Biochemist: Which surface of this bacterial Fido domain-containing protein does the antibody Fv cover?

The target: MPNEGIQFLSVDEAIAIHDRLIERFGGKSGIRDKGLLESALFRPQTGYYDDIAELAAALFESLILNHAFVDGNKRVAFFATDTFLRLNGWKLSVETESAHTFIVGMLERGDCSYERLLPWIKESLVRI

The starting Fv: VH: QVQLVQSGAEVKKPGASVKVSCKAFGYTFTSNKIHWVRQAPGQGLEWVGWISPKTGKTNYAQKFQGRVTMTRDTSISTAYMELSRLRSDDTAVYYCARGHKALLALIIWGQGTMVTVSS VL: DIQMTQSPSSVSASVGDRVTIACRASESILNYLNWYQQRPGKAPQLLIYAANTLESGVPSRFSGSGSGTDFTLTINSLQPEDFATYYCQQSKSSNPTFGGGTKLEIK

Predicted starting complex, target first:
């Protein structure tokens, strides 16, 4: 099964990532909706996905769209997804400027979606 | 135009098998799982199982374990559900539906295939 | 399997009425709850996913609410085309399951 042997992020791990990002980059701390955070983090485990890139795209999209933190949701989505991949022997190999432009562009157009994220993740994915 | 087109109605006797086909149009067949859902006359929806067209992996409802086989042929974008040792209470409309990886829902449904099991 | 209990099994209402339909899960499904509408003789159609998000093209008189185990579909100001059967469905597990359905009939 695609989830066998996969290490998933816990709610506490996601909160820790968010806390560090607020410390480093600023913004308001806090969780706007813990239930939506739980849902975002659980989504890769729902059984709809076939491989690690799909799990990552699902995680990324749900952290963005569920908007569970008061602030820093875009940064959490990127860094939590990269952390998830690293726990499982992968990483996103992207230039910071390129990732920022891609993510911000999707959000500004209103077309941030699993279907848009998946090919970008596949292009960026490398084994550690 | 995204759609799922199913094979025609079947009439079977108890103990026989039936194989229903579901052909996908307008999207990459391997991108999403195909679910099968049945509905007996006057009754609710009952999930039968799914198949991943990408991997061929299947997942069946416990009730159908041992009697249902789901397969696919990616060269013709077609999923199949075969149900064996038919009983009269297998009489139902059988739907295929495409799972959606972003919505986590069944968004495109076939037209349904009536399977009637009678002696 | 996660059991989905839907109530009422049927309801009679008039055009213009407000109707609520309840769905309860045997364990928490977070917000992984979908609502489908099935008109007579037709395949089901998705109305709402993620508990409260309307599918494209669905009129705003439909709304969903709830999380965890208790969910509600509300139809404000019923229209003639809304007389159908409604199903909830959990999508948290890889074994999705449906509620028993609620038939909405014209009074």
């Amino acid at each position: 099964m695609p989830n066998e042997g996969i290490q998933f992020l816990s709610v506490d791990e996601a909160i820790a990532i968010h806390d560090r990002l607020i410390e480093r980059f600023g913004g308001k701390s806090g969780i706007r909706d813990k239930g939506l955070l739980e849902s975002a983090l659980f989504r890769p485990q729902t059984g709809y996905y076939d491989d690690i890139a799909e799990l990552a795209a699902a995680l990324f999209e749900s952290l963005i769209l569920n908007h569970a933190f008061v602030d820093g949701n875009k940064r959490v989505a990127f860094f939590a997804t990269d952390t998830f991949l690293r726990l499982n022997g992968w990483k996103l190999s992207v230039e910071t400027e390129s990732a920022h432009t891609f993510i911000v562009g999707m959000l500004e157009r209103g077309d941030c979606s699993y279907e848009r994220l998946l090919p970008w993740i596949k292009e960026s994915l490398v084994r550690i | 135009q995204v759609q799922l087109v199913q094979s025609g109605a079947e009439v079977k006797k108890p103990g026989a098998s039936v194989k229903v086909s579901c052909k996908a149009f307008g999207y990459t067949f391997t991108s999403n799982k195909i679910h099968w859902v049945r509905q007996a006359p006057g009754q609710g929806l009952e999930w039968v199982g799914w198949i991943s067209p990408k991997t061929g992996k299947t997942n069946y409802a416990q009730k159908f374990q041992g009697r249902v086989t789901m397969t696919r042929d990616t060269s013709i974008s077609t999923a199949y559900m075969e149900l064996s040792r038919l009983r009269s209470d297998d009489t139902a409309v059988y739907y295929c539906a495409r799972g959606h990886k972003a919505l986590l829902a069944l968004i495109i449904w076939g037209q349904g295939t009536m399977v009637t099991v009678s002696s | 399997d996660i059991q989905m209990t839907q109530s009422p099994s049927s309801v009679s209402a008039s055009v213009g009425d407000r109707v609520t339909i309840a769905c309860r899960a045997s364990e928490s499904i977070l917000n992984y709850l979908n609502w489908y509408q099935q008109r007579p003789g037709k395949a089901p159609q998705l109305l709402i996913y993620a508990a409260n998000t309307l599918e494209s093209g669905v009129p705003s008189r439909f709304s969903g609410s709830g999380s965890g185990t208790d969910f509600t579909l509300t139809i404000n100001s019923l229209q003639p085309e809304d007389f159908a059967t409604y199903y909830c469905q959990q999508s948290k597990s890889s074994n999705p399951t449906f509620g028993g359905g609620t038939k909405l009939e014209i009074k």

Structural biologist: It covers a helical face bearing target Ser39, Phe42 and Arg43, the loop from Gly47 to Asp51, and nearby Glu54 and Tyr114. Numbering runs sequentially along each chain, not by an antibody scheme. Nothing here is measured; all structures and outcomes are predictions.

Biochemist: What does light-chain N31Q do?

Structural biologist: Asn31, in CDR-L1, hydrogen-bonds to target Ser39. The mutant underperforms in silico. Glutamine only grazes target Leu36 and Ser39, probably being too long for that bond. The parent sequence, meaning the best so far, changes only when a mutant beats it.

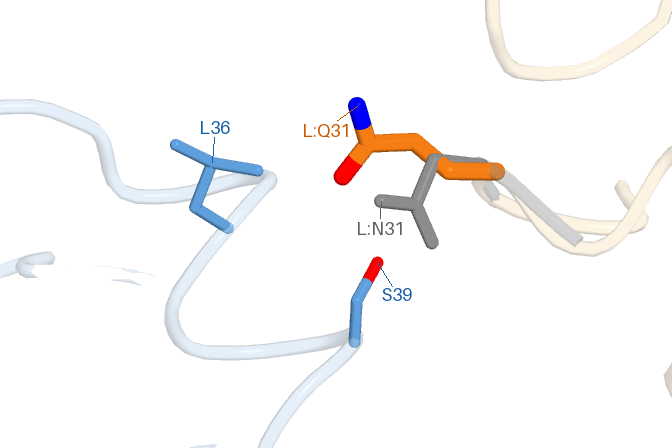
Light-chain N31Q near target Leu36 and Ser39, with the old side chain gray, the new orange and target residues blue. Dashes in these pictures mark polar contacts in a single prediction; the description keeps to bonds found in a majority of the models.

Biochemist: And heavy-chain K33H with light-chain E55Q?

Structural biologist: Lys33, in CDR-H1, hydrogen-bonds to the target Gly47 backbone; Glu55, in CDR-L2, makes no lasting contact. The modelled interface improves, and both mutations enter the parent sequence. His33 lies against target Tyr48 and hydrogen-bonds to Asp50, which heavy-chain Thr55 now touches. Gln55 remains uninvolved, so the histidine ring is the likelier cause, though its effect isn't isolated.

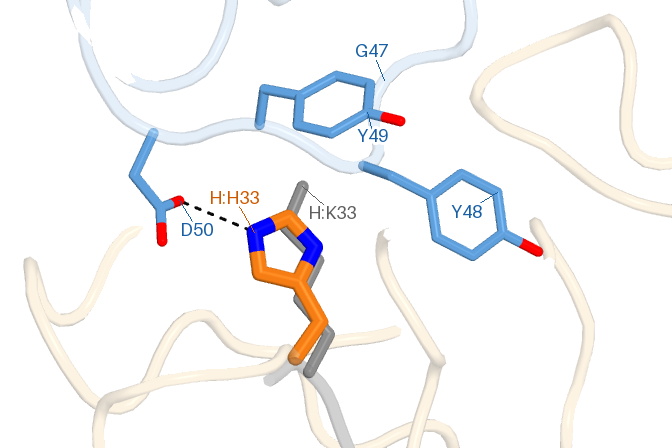
Heavy-chain K33H beside target Gly47, Tyr48 and Asp50.

Biochemist: What about heavy-chain L104R with light-chain N31R?

Structural biologist: Leu104, in CDR-H3, rests against target Arg43, Tyr48 and Tyr49, while Asn31 bonds to target Ser39. Predicted binding is sharply reduced. Light-chain Arg31 trades that bond for a salt bridge to target Asp33, and heavy-chain Arg104 sits near target Arg43. Charge repulsion and the lost bond may both contribute.

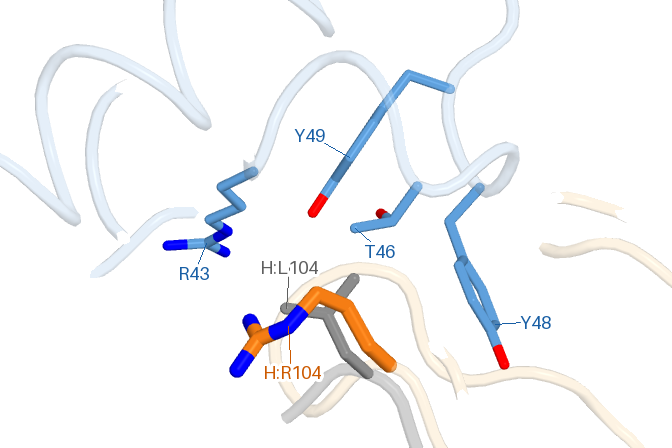
Heavy-chain L104R among target Arg43, Thr46, Tyr48 and Tyr49.

Biochemist: How do heavy-chain S52R and K57W fare?

Structural biologist: In CDR-H2, Ser52 hydrogen-bonds to target Asp50, and Lys57 brushes target Met1 and Pro2. The calculation disfavors the pair. Both new residues touch Pro2, and Arg52 forms a salt bridge with Asp50, but heavy-chain His33, Lys54 and Thr55 lose contacts with that aspartate. Arginine may crowd them out.

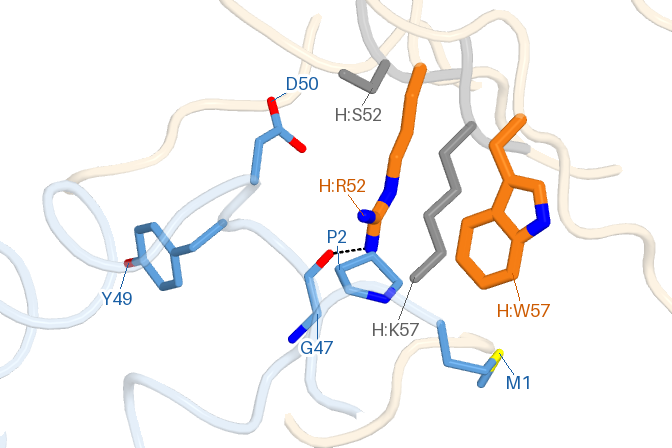
Heavy-chain S52R and K57W near target Met1, Pro2 and Asp50.

Biochemist: What happens with heavy-chain A102N?

Structural biologist: Ala102, in CDR-H3, lightly touches target Arg43, Glu61, Tyr114 and Glu115. This is a much poorer predicted binder. Asparagine hydrogen-bonds to target Tyr49 and Glu61, but the Fv shifts, and heavy-chain His33 and Lys101 lose bonds to target Asp50 and Arg43, respectively. The new polar contacts seem to compete with existing ones.

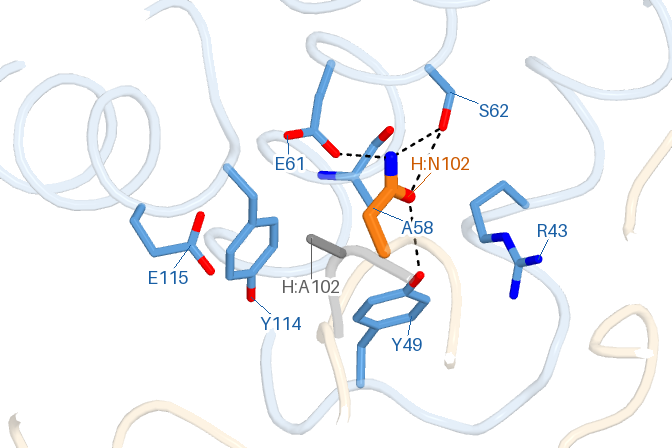
Heavy-chain A102N among target Arg43, Tyr49, Glu61 and Tyr114.

Biochemist: And light-chain Y32H with S94T?

Structural biologist: Tyr32, in CDR-L1, nestles against target Ser39, Phe42, Arg43 and Thr46, hydrogen-bonding to Ser39 and the Arg43 backbone. Ser94, in CDR-L3, skims target Thr46 and Gly47. The modelled interface deteriorates markedly. Threonine meets target Thr46 and Tyr48; histidine bonds to Ser39 and Arg43 but leaves Phe42 and Thr46. Its smaller ring may cover too little helix.

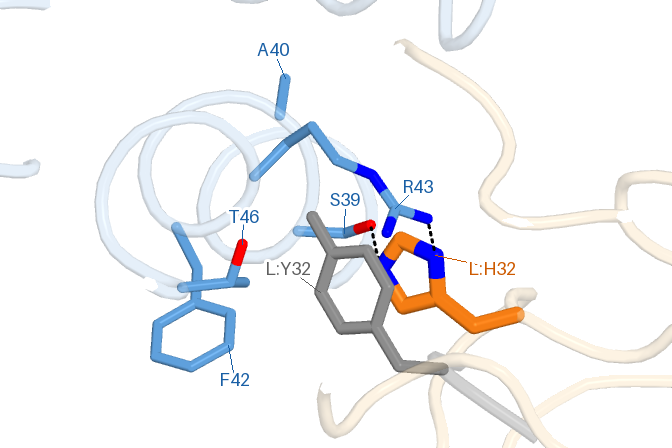
Light-chain Y32H against target Ser39, Phe42, Arg43 and Thr46.

Biochemist: What of light-chain L30P with N31G?

Structural biologist: Leu30 lies against target Glu38, Ser39 and Phe42, beside Asn31's bond to Ser39. The mutant badly underperforms in silico. The Fv moves, proline meets target Leu36 and Ser39, and glycine holds nothing. Lost contacts or an altered loop shape could be responsible.

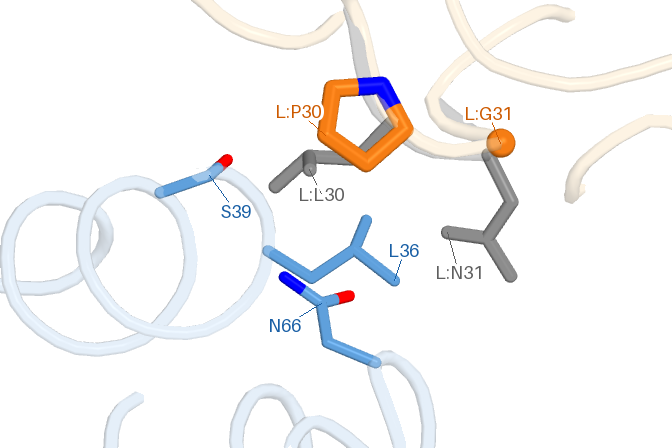
Light-chain L30P and N31G near target Leu36 and Ser39, with the old binder overlaid on the new pose.

Biochemist: How about heavy-chain A102W with L104M?

Structural biologist: Ala102 grazes the patch around target Glu61, and Leu104 contacts target Arg43, Tyr48 and Tyr49. Predicted binding is reduced. Tryptophan touches Glu61, while methionine exchanges leucine's partners for target Thr46. That lost packing may matter, but the two effects can't be separated.

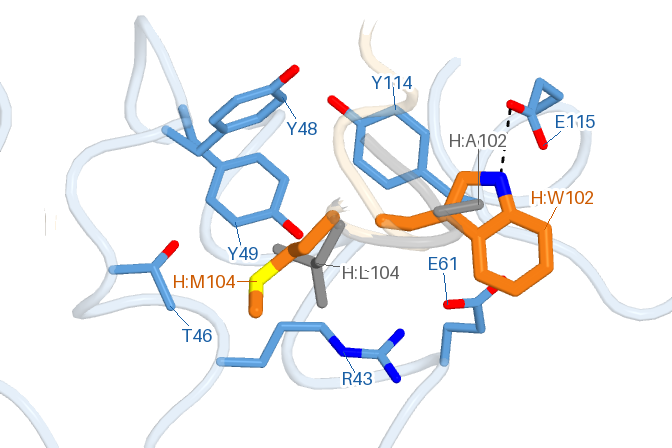
Heavy-chain A102W and L104M near target Arg43, Thr46, Tyr48 and Glu61.

Biochemist: What does heavy-chain K101D do?

Structural biologist: Lys101, in CDR-H3, forms salt bridges with target Asp50 and Glu54 and lies against Tyr48, Tyr49 and Tyr114. The mutation is strongly disfavored by the calculation. Aspartate loses both bridges and sits near target Glu115, so this acidic patch apparently needs a positive partner.

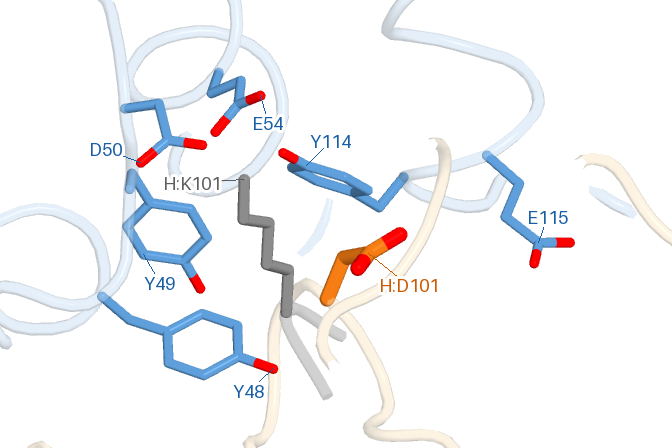
Heavy-chain K101D among target Asp50, Glu54, Tyr114 and Glu115.

Biochemist: And heavy-chain L104Y with light-chain K92Y?

Structural biologist: Leu104 touches target Arg43, Tyr48 and Tyr49; Lys92, in CDR-L3, leans on target Phe42. Predicted binding falls steeply. The tyrosines keep those partners except Tyr49, and light-chain Leu30 loses target Ser39. Such modest changes don't explain so large a drop.

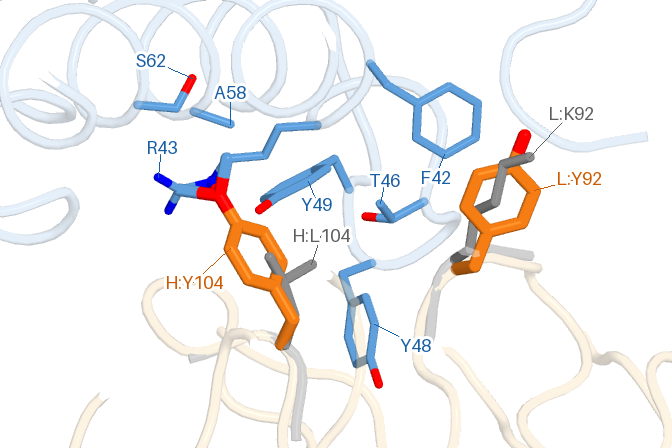
Heavy-chain L104Y and light-chain K92Y near target Phe42, Arg43, Tyr48 and Tyr49.

Biochemist: What follows from light-chain Y32G?

Structural biologist: Tyr32 spans the target helix from Ser39 to Thr46. Without it, the modelled interface deteriorates severely. Glycine makes no stable contact and the Fv repositions, suggesting that the ring helps seat the binder.

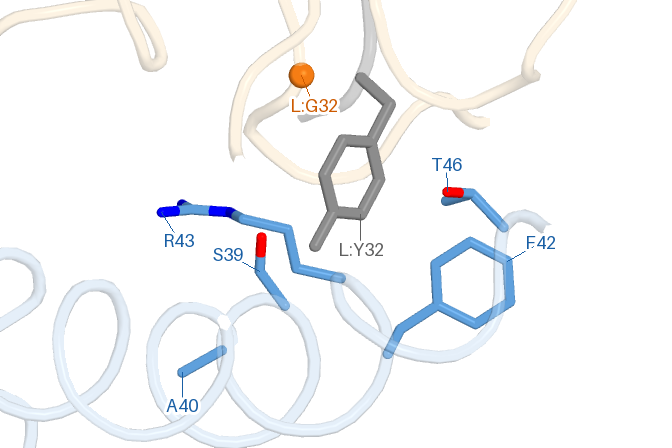
Light-chain Y32G beside target Ser39, Phe42, Arg43 and Thr46.

Biochemist: How does heavy-chain A102S compare?

Structural biologist: Alanine makes only glancing contacts, including target Arg43 and Glu61. Serine gives a far poorer predicted binder. It hydrogen-bonds to Glu61, while heavy-chain His33 and Lys101 lose the same bonds as with asparagine. Since the tryptophan-containing mutant suffers less, polarity looks more troublesome here than size.

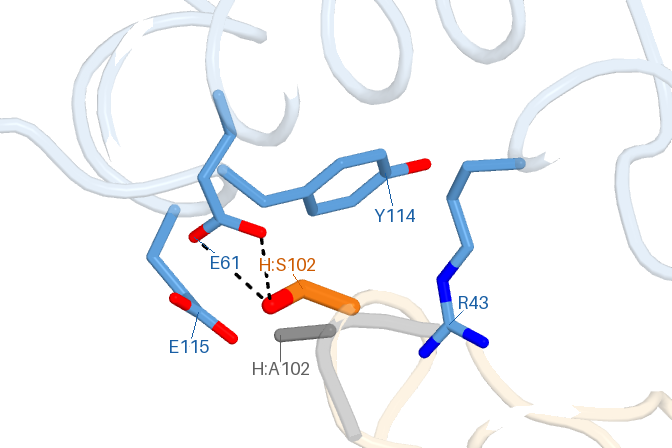
Heavy-chain A102S among target Arg43, Glu61 and Tyr114.

Biochemist: And heavy-chain H100S?

Structural biologist: His100, in CDR-H3, just brushes target Tyr48 and Glu115. The mutant outperforms in silico and becomes the parent sequence. Serine has no persistent target contact. Heavy-chain Ala102 settles against target Tyr114, although heavy-chain Leu104 loses target Arg43 and light-chain Ser91 loses target Tyr48. A smaller residue may let the loop sit more comfortably.

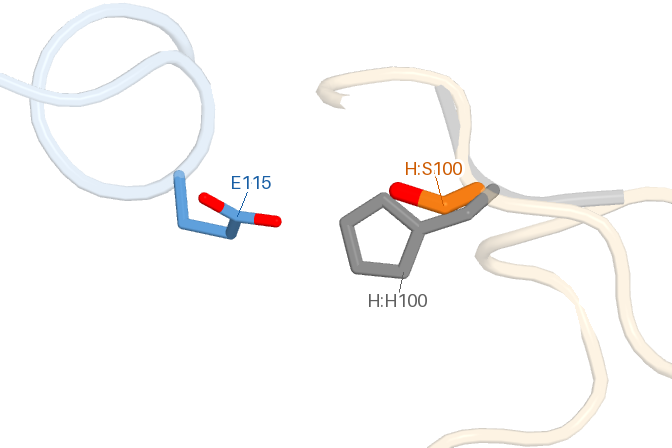
Heavy-chain H100S near target Glu115.

Biochemist: What about light-chain L30N?

Structural biologist: Leu30 now rests on target Glu38 and Phe42. Predicted binding is greatly reduced. Asparagine leaves both to hydrogen-bond with target Ser39, and the Fv shifts. That bond probably cannot replace nonpolar packing against Phe42.

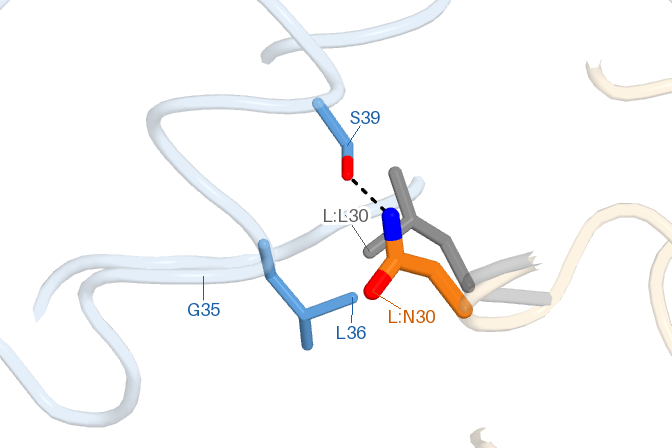
Light-chain L30N near target Leu36 and Ser39, with the old binder overlaid on the new pose.

Biochemist: And heavy-chain K57N with light-chain Y32F?

Structural biologist: Lys57 scarcely reaches target Met1; Tyr32 covers the target helix and bonds to its backbone at Ser39 and Arg43. The calculation favors the pair, and both are kept. Asparagine makes no lasting contact, while phenylalanine retains the packing against target Ser39, Phe42, Arg43 and Thr46. The hydroxyl seems dispensable, though either mutation could supply the gain.

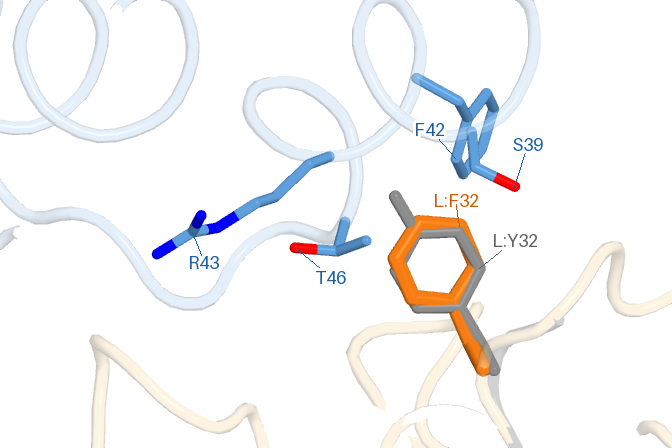
Light-chain Y32F against target Ser39, Phe42, Arg43 and Thr46.

Biochemist: Which variant ranks highest overall?

Structural biologist: The one carrying heavy-chain K33H, K57N and H100S with light-chain Y32F and E55Q. It is a far better predicted binder than the start, with a confidently modelled interface.

Its sequence: VH: QVQLVQSGAEVKKPGASVKVSCKAFGYTFTSNHIHWVRQAPGQGLEWVGWISPKTGNTNYAQKFQGRVTMTRDTSISTAYMELSRLRSDDTAVYYCARGSKALLALIIWGQGTMVTVSS VL: DIQMTQSPSSVSASVGDRVTIACRASESILNFLNWYQQRPGKAPQLLIYAANTLQSGVPSRFSGSGSGTDFTLTINSLQPEDFATYYCQQSKSSNPTFGGGTKLEIK

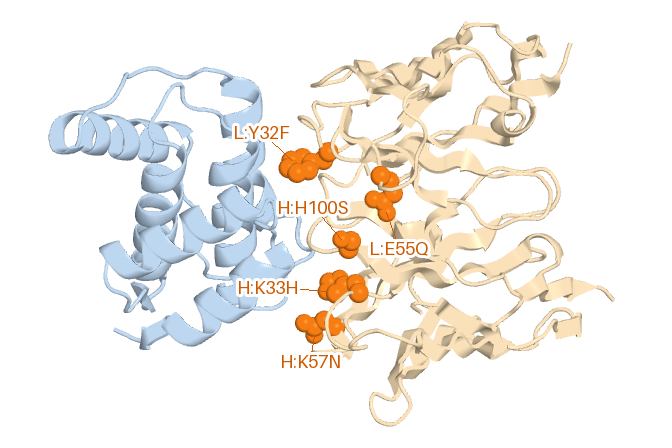
The final complex, with the target pale blue, the binder pale orange and side chains differing from the start as orange spheres.

Biochemist: So what does this target want from a binder?

Structural biologist: At the target's acidic patch, the predictions favor positive charge: heavy-chain Lys101 pairs with target Asp50 and Glu54, and heavy-chain Lys54 with target Asp51 and Glu54. Compact hydrogen-bonding residues, heavy-chain His33 and Ser52, hold Asp50 as well. Elsewhere in the heavy chain, they favor a small serine at 100, nonpolar alanine at 102, and leucine at 104 against target Tyr48 and Tyr49.

Along the target helix, they favor hydrophobic cover of Phe42 by light-chain Leu30 and a six-membered aromatic ring at light-chain 32, with light-chain Asn31 bonding to target Ser39.

They disfavor negative charge at heavy-chain 101, small polar residues at heavy-chain 102 or light-chain 30, and removing the ring at light-chain 32. Judging only from paired mutations, arginine at heavy-chain 52 or 104 is also best avoided. In these models, an added hydrogen bond or salt bridge seldom pays when it displaces the contacts around target Phe42, Arg43 and Asp50.